# A helical minibinder against a DUF1993 protein

Target, a DUF1993 domain-containing protein from Nectriaceae: MHTFSLYDGAIPHALASLDALSHLFDKMEAHAAQSKTSVDTLVTASLAPDMFPFAVQVYIASNMALSIAAHLGGIQPPSALVVQPGDLKTLDDLRRHVDAVRDMVKRVDRQKLVDPTAEVTWNMGPVEKKTSSAYGFLNGFAIPNMYFHVVTAYDILRNSGVEIGKTDYLDHFLGRYLA

Starting binder, 73 residues: DDDDDDDDADDAFLQILKEAMLPAFDTRIDYLKDRDPEMAEILKKVKDALKNADDDDLEDAIAEAYKYLFFYM

Folding the sequences together gives this model.
């Protein structure tokens, strides 16, 4: 009998999000080279004056992937990965951070994930939040928030003229399940 | 405040981030003023600290402001 676990709904999708970000970084470098512009203008671009720039969108998305591994997978992030939003200022900074987070997420042991019904407690700024289940943390917060920021990062690049389409995002998720 | 050539690019990035955060605070304060006035007053104080941060304090002010805006931006 085949059943799906909390791991199956969490870890492949965290990894897919990180892979999508790495792919976007490759597209940024290609665009900058092709247009003879600095990649730095893309790193600081945003969709609106009151929205975070690309660098911080990536920071949030990758931190959500790390939070999934930490809260659900029992991973203890090393202090070098506990960074502030202003710390990742260049494309090289972003790529190194995403690569390091990917390595940590890959260490999650399927047999050591928390029970789907376990409570999860975390801090959102000065406020402690709690969900009554790990399933609820994952599906009600971590995944939607991670995808929001990956897609916002994608949209910043698209709006800036980078040659990307929906498959540059979606293939990293769907490709894991195609026959 | 003597200029250090090493810091000019870092200062530019942090200023861009500050300039995005300040209007985000205004949007959030306006939403909260009738729903959670205690939090709205806290956000006003955090926004003012960010707005008034000098170059030496800016990185810490951004890190503090981010804690309150993370969920809303």
């Amino acid at each position: 009998m085949h059943t799906f676990s909390l791991y199956d709904g969490a870890i492949p999708h965290a990894l897919a999000s990180l892979d999508a970000l790495s792919h976007l970084f490759d597209k940024m470098e290609a665009h900058a080279a092709q247009s003879k512009t600095s990649v730095d203008t893309l790193v600081t671009a945003s969709l609106a004056p009151d929205m975070f720039p690309f660098a911080v969108q990536v920071y949030i998305a990758s931190n959500m992937a790390l939070s999934i591994a930490a809260h659900l997978g029992g991973i203890q992030p090393p202090s070098a990965l506990v960074v502030q939003p202003g710390d990742l200022k260049t494309l090289d900074d972003l790529r190194r951070h995403v690569d390091a987070v990917r390595d940590m997420v890959k260490r999650v042991d399927r047999q050591k994930l928390v029970d789907p019904t376990a409570e999860v407690t975390w801090n959102m700024g000065p406020v402690e939040k709690k969900t009554s289940s790990a399933y609820g943390f994952l599906n009600g917060f971590a995944i939607p928030n991670m995808y929001f920021h990956v897609v916002t990062a994608y949209d910043i690049l698209r709006n800036s003229g980078v040659e990307i389409g929906k498959t540059d995002y979606l293939d990293h998720f769907l490709g894991r399940y195609l026959a | 405040d003597d200029d250090d050539d090493d810091d000019d690019a870092d200062d530019a990035f942090l200023q861009i981030l500050k300039e995005a955060m300040l209007p985000a605070f205004d949007t959030r304060i306006d939403y909260l003023k009738d729903r959670d006035p205690e939090m709205a007053e806290i956000l006003k104080k955090v926004k003012d600290a960010l707005k008034n941060a000098d170059d030496d304090d800016l990185e810490d002010a951004i890190a503090e402001a981010y804690k309150y805006l993370f969920f809303y931006m």

The site on the target comprised helical residues such as T44, V56, Y59 and I60, a loop from A48 to P53, the stretch from Q84 to K89, and a patch formed by M124–P126 and F141. The binder met it with its first and third helices and its C-terminus. All structures and binding outcomes were computed, and none was measured.

## 1. F13L/E59I/M73Y

For F13L/E59I/M73Y, the predicted outcome was a loss of affinity, and the starting binder remained the working design. In helix 1, the smaller L13 reached target P53 but gave up G86. In helix 3, I59 lay against target G86, with neither glutamate's salt bridge to K89 nor its like-charge neighbour D87. Terminal Y73 added a hydrogen bond to the target's D50 backbone, while binder F70 left target F141. No single change could be blamed.

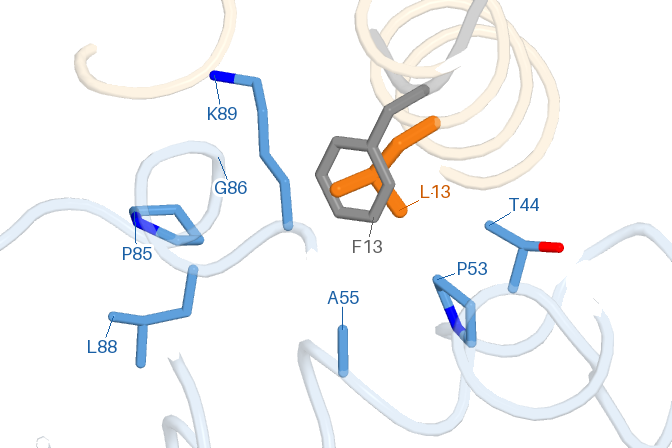
F13L near target T44, P53, A55, G86 and K89, with the old side chain gray, the new one orange and the target's residues blue. These views use one predicted model apiece and draw its polar contacts as dashes; the text follows the consensus of the predictions, so the two can differ.

## 2. D10N/E19R

The D10N/E19R variant was predicted to bind about as tightly as the working design and was not kept. In helix 1, neutral N10 lost the aspartate's contact with target K89, and residue 19 only grazed target P49 with either charge. Neither original acid seemed essential.

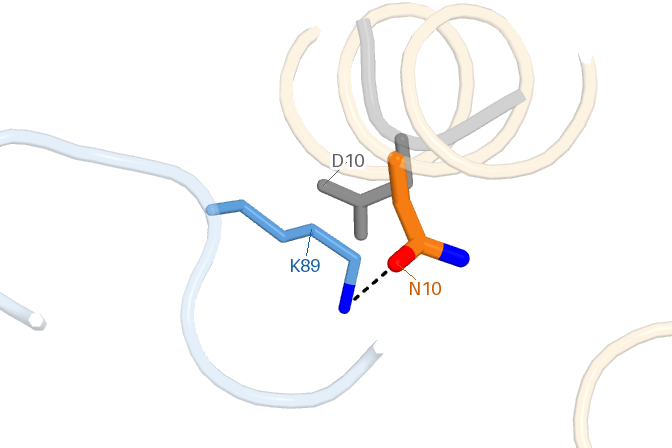
D10N and target K89.

## 3. K67D/M73N

Against the working design, the modelled hold of K67D/M73N was neither firmer nor looser, and it was set aside. Residue 67, in helix 3, skimmed target M124–P126 as lysine or aspartate. Polar N73 abandoned methionine's packing against target M51 and F52, suggesting that this terminal contact was dispensable.

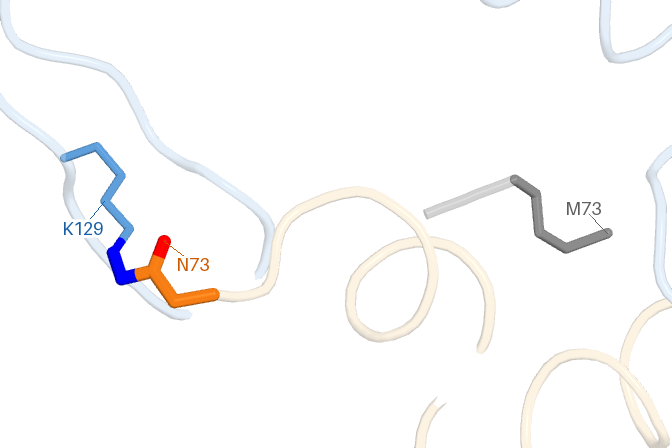
M73N and target K129, with the old binder laid onto the new pose.

## 4. E19K/Y66L

E19K/Y66L brought a predicted loss of affinity and was dropped. Binder residue 19 stayed marginal to target P49. Y66, in helix 3, had spanned target F52, Y59, I60 and P85, whereas the shorter leucine reached only F52 and P85. Neighbouring packing also receded, although binder D10 gained a salt bridge to target K89. The missing ring was the likelier cause.

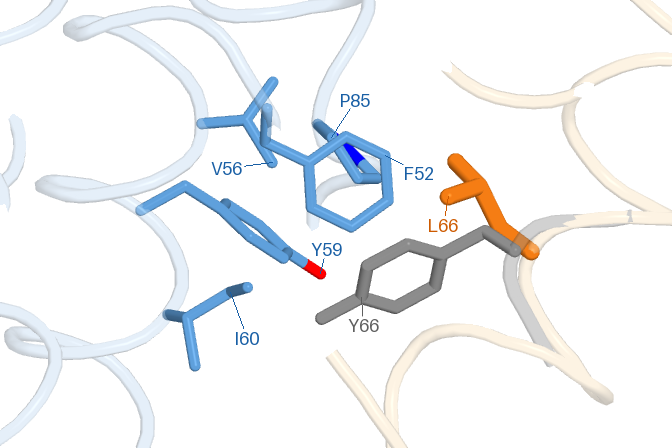
Y66L among target F52, V56, Y59, I60 and P85.

## 5. P23I/E59G

P23I/E59G was predicted to bind more tightly and became the working design. Binder P23 had rested on target D50; isoleucine covered P49 as well and restored a backbone NH to helix 1. G59 made no lasting contact, giving up both the salt bridge to target K89 and the possible repulsion from D87. Either change could have helped, but that salt bridge was apparently not required.

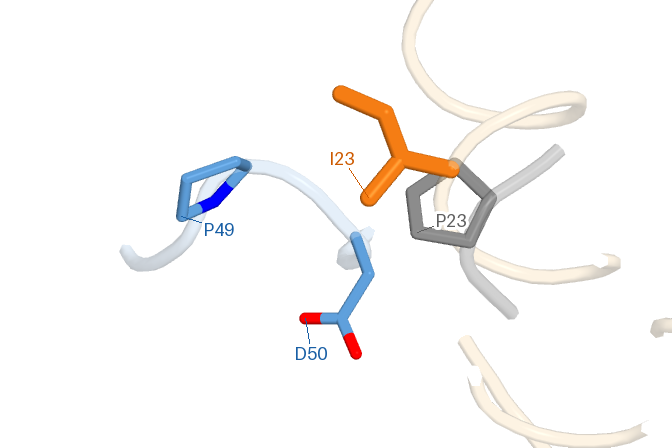
P23I beside target P49 and D50.

## 6. M21I/M73Y

The modelled hold of M21I/M73Y was far looser than that of the working design, and it was discarded. Residue 21, in helix 1, only brushed target F52 before and after. M73 had nestled against target M51 and F52, whereas tyrosine just grazed D50 and F52. Asparagine had lost that packing without an evident penalty, so contacts alone did not explain the fall. Tyrosine's bulk or isoleucine's branching may have been poorly accommodated.

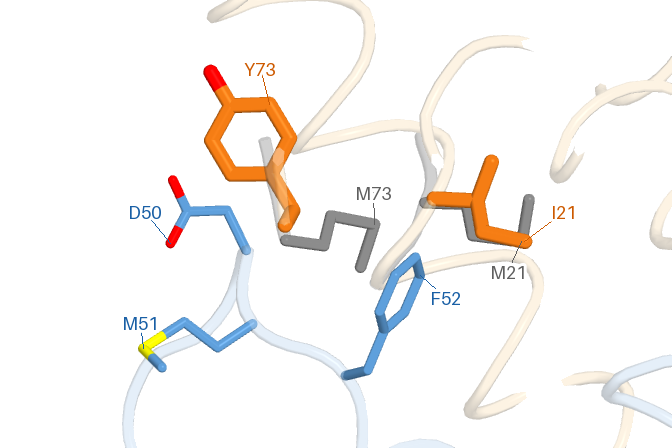
M73Y and M21I near target D50, M51 and F52.

## 7. L17F/A24Q/Y68S

For L17F/A24Q/Y68S, the prediction was a large loss of affinity, and the working design stood. The larger F17, in helix 1, kept target F52 and V56 but traded P53 for P85 and G86. Q24 added a hydrogen bond to the target's D50 backbone, while S68, in helix 3, lost most of tyrosine's contact with target P126. Binder K67 and M73 also lost packing, so the new bulk may have unsettled the fit.

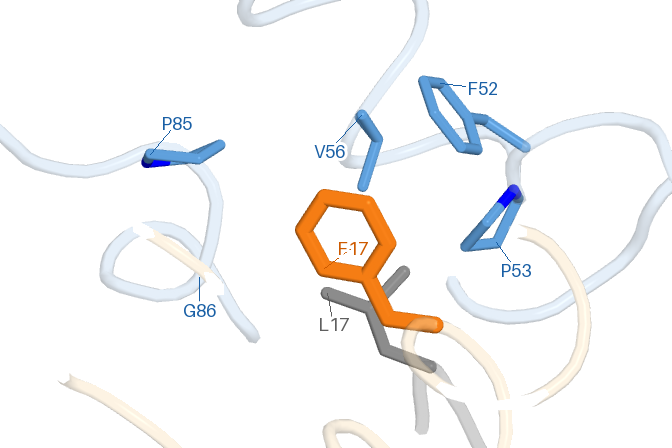
L17F among target F52, P53, V56, P85 and G86.

## 8. A20N/F71P

A20N/F71P was expected to bind more tightly and replaced the working design. Binder A20 had scarcely reached the target loop, but asparagine hydrogen-bonded to the backbone of P49 and M51. A short amide suits a loop whose peptide groups are free to pair. Near the end of helix 3, proline retained phenylalanine's contact with target M124, and binder L69 took up target F52 as L17 released it. The hydrogen bonds were a plausible, though not isolated, source of the gain.

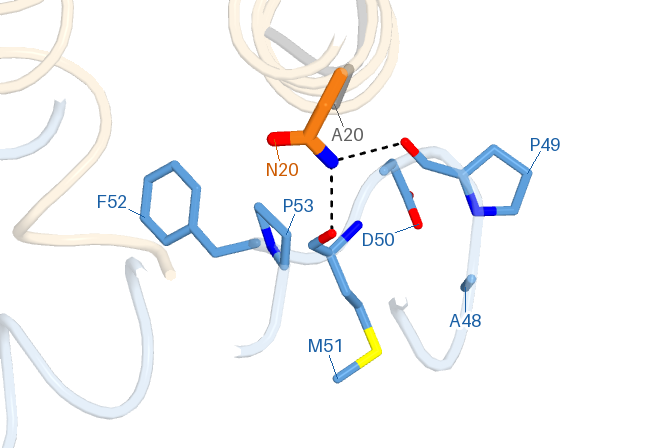
A20N against the target loop from A48 to P53.

## 9. L17I/K67L

Compared with the working design, L17I/K67L had a looser predicted hold and was not adopted. Binder I17 still met target P53 and V56, and L67 still met G125. Elsewhere, however, the hydrogen bonds from binder N20 to target M51 and from binder T27 to target D50 disappeared, as did L69's contact with target F52. Isoleucine's branch near the backbone may have shifted helix 1.

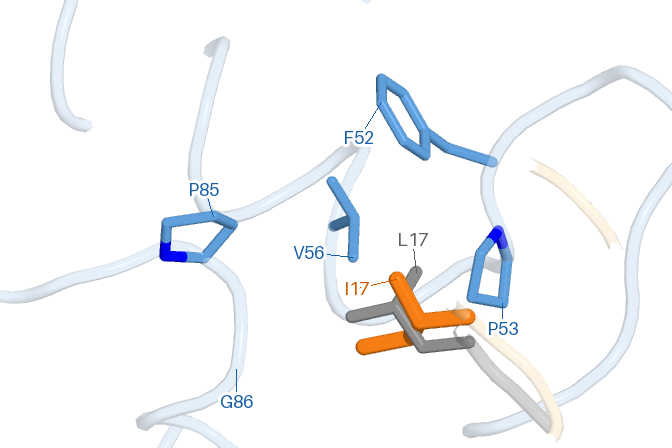
L17I among target F52, P53, V56, P85 and G86.

## 10. F13I/T27S

F13I/T27S gave a large predicted loss of affinity and was left behind. Binder F13 had lain across target T44, A55, G86 and K89; isoleucine retained only T44 and K89. Further along helix 1, S27 kept a hydroxyl but lost threonine's hydrogen bond to target D50, and binder N20 lost its bond to target M51. Both changes removed interactions, and their shares could not be separated.

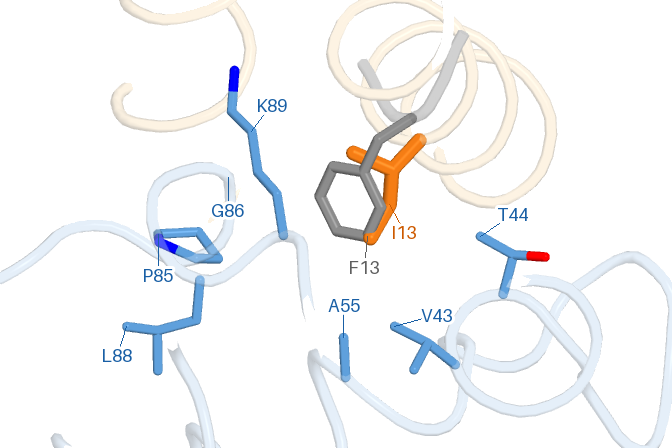
F13I near target T44, A55, G86 and K89.

## 11. I16V/Y68Q

The I16V/Y68Q variant was predicted to bind about as tightly as the working design, which was retained. The smaller V16 still lay against target T44, and glutamine took over tyrosine's contact with target P126. Binder position 68 thus appeared not to need a ring.

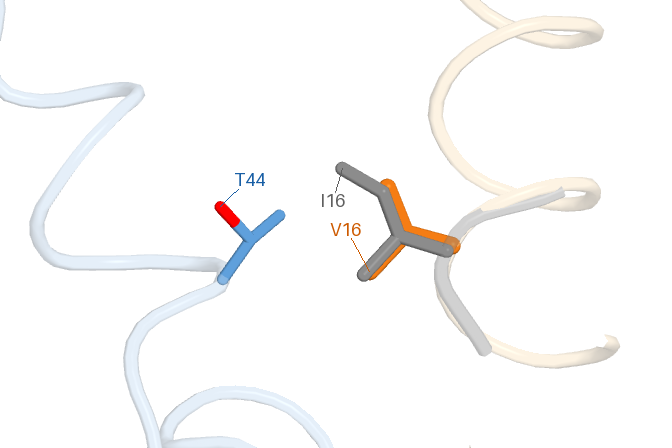
I16V beside target T44.

## 12. Y66L/K67D

The computed hold of Y66L/K67D was far looser than that of the working design, and it was rejected. Binder L66 again fell short of target Y59 and I60, while residue 67 kept touching target G125. A new hydrogen bond from binder D60 to target Q84 did not compensate. K67D had appeared in a neutral design earlier, which pointed toward the lost tyrosine.

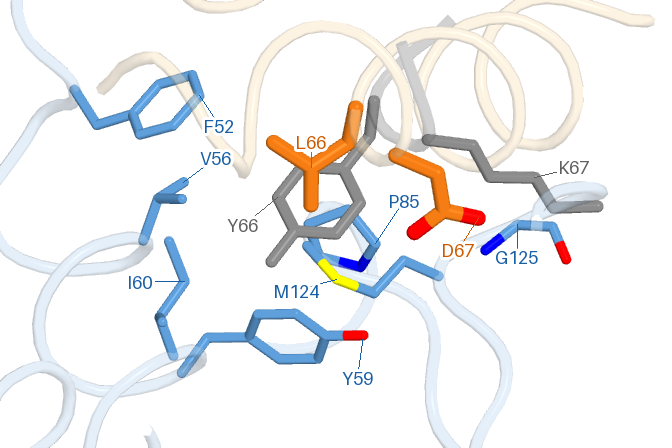
Y66L and K67D near target F52, Y59, I60, P85 and G125.

## 13. A9R/D10T/R28W

A9R/D10T/R28W produced a predicted gain of affinity and was carried forward. All three changes lay in helix 1. Unlike alanine, R9 reached target D40 and T90, but only faintly. T10 rested on target K89 as aspartate had, and residue 28 made no lasting target contact in either form. The contacts did not explain the gain, although reduced charge repulsion in the binder's acidic N-terminus may have contributed.

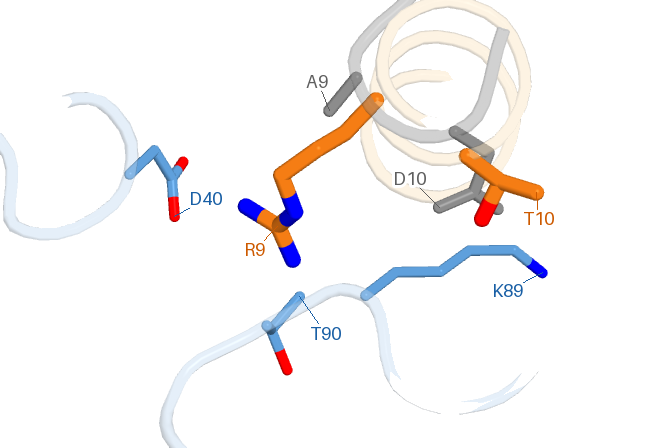
D10T and A9R near target D40, K89 and T90.

## 14. L43M/I62V

L43M/I62V was expected to bind about as tightly as the working design and was not taken up. Residue 43, in helix 2, stayed clear of the target, and residue 62, in helix 3, went from grazing target P85 to grazing G86. Binder D11 formed a salt bridge with target K89 as T10 and L14 withdrew, with no evident net benefit.

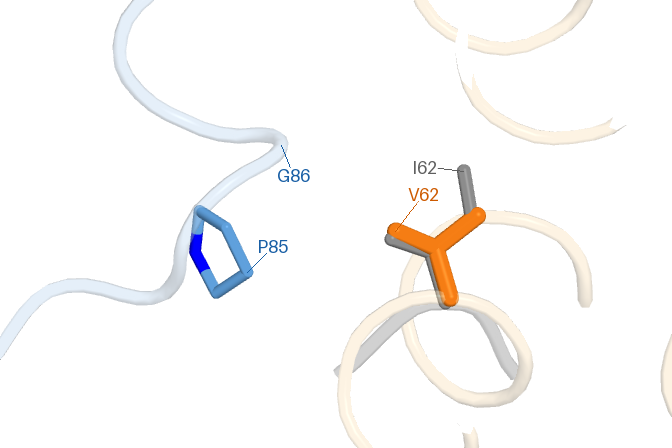
I62V near target P85 and G86.

## 15. D30E/Y66L

Against the working design, the predicted hold of D30E/Y66L was far looser, and it was not kept. Residue 30, in helix 1, had no stable target contact as either acid. Binder L66 once more lost target Y59 and I60. Since Y66L fared worse with every partner change, the tyrosine's reach was very probably what mattered.

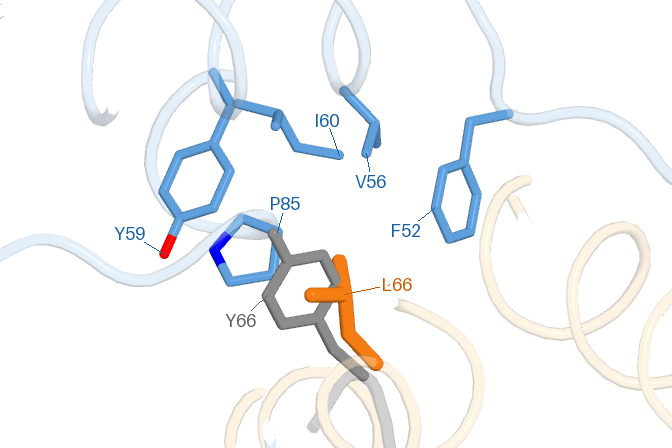
Y66L among target F52, V56, Y59, I60 and P85.

## What the target wants

The best design was design 13, carrying A9R/D10T/A20N/P23I/R28W/E59G/F71P. It had a confidently modelled interface and was predicted to bind far better than the starting binder.

Final sequence: DDDDDDDDRTDAFLQILKENMLIAFDTWIDYLKDRDPEMAEILKKVKDALKNADDDDLGDAIAEAYKYLFPYM

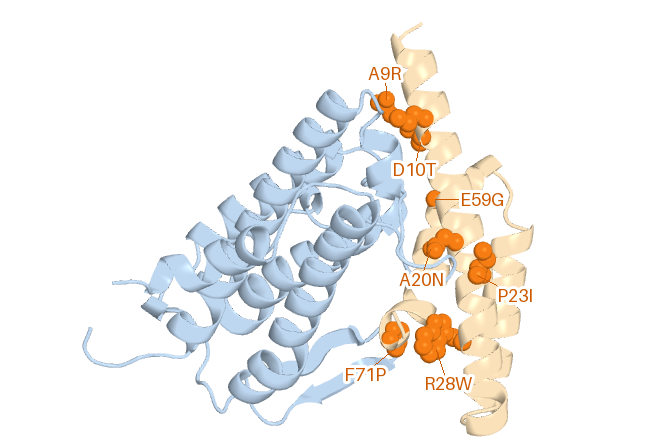
The final complex, with the target pale blue, the binder pale orange and the side chains that differ from the start as orange spheres.

The predictions most clearly favored tyrosine at binder position 66, spanning target F52, Y59, I60 and P85. On evidence from combined changes, they also favored phenylalanine at 13, across target T44, A55, G86 and K89, and leucine at 17, against target P53 and V56. Along the target's P49–M51 loop, the favored binder residues were a backbone-bonding asparagine at 20, a nonpolar isoleucine at 23 and a threonine at 27 bonded to D50. Binder F70 and P71 covered the patch around target M124, although F70 was never varied.

Binder positions 10, 16, 19 and 68 accepted substitutes, and a salt bridge to target K89 appeared optional. The predictions argued against leucine at 66 and, less conclusively, against aliphatic residues at 13, phenylalanine or isoleucine at 17, serine at 27 and tyrosine at 73.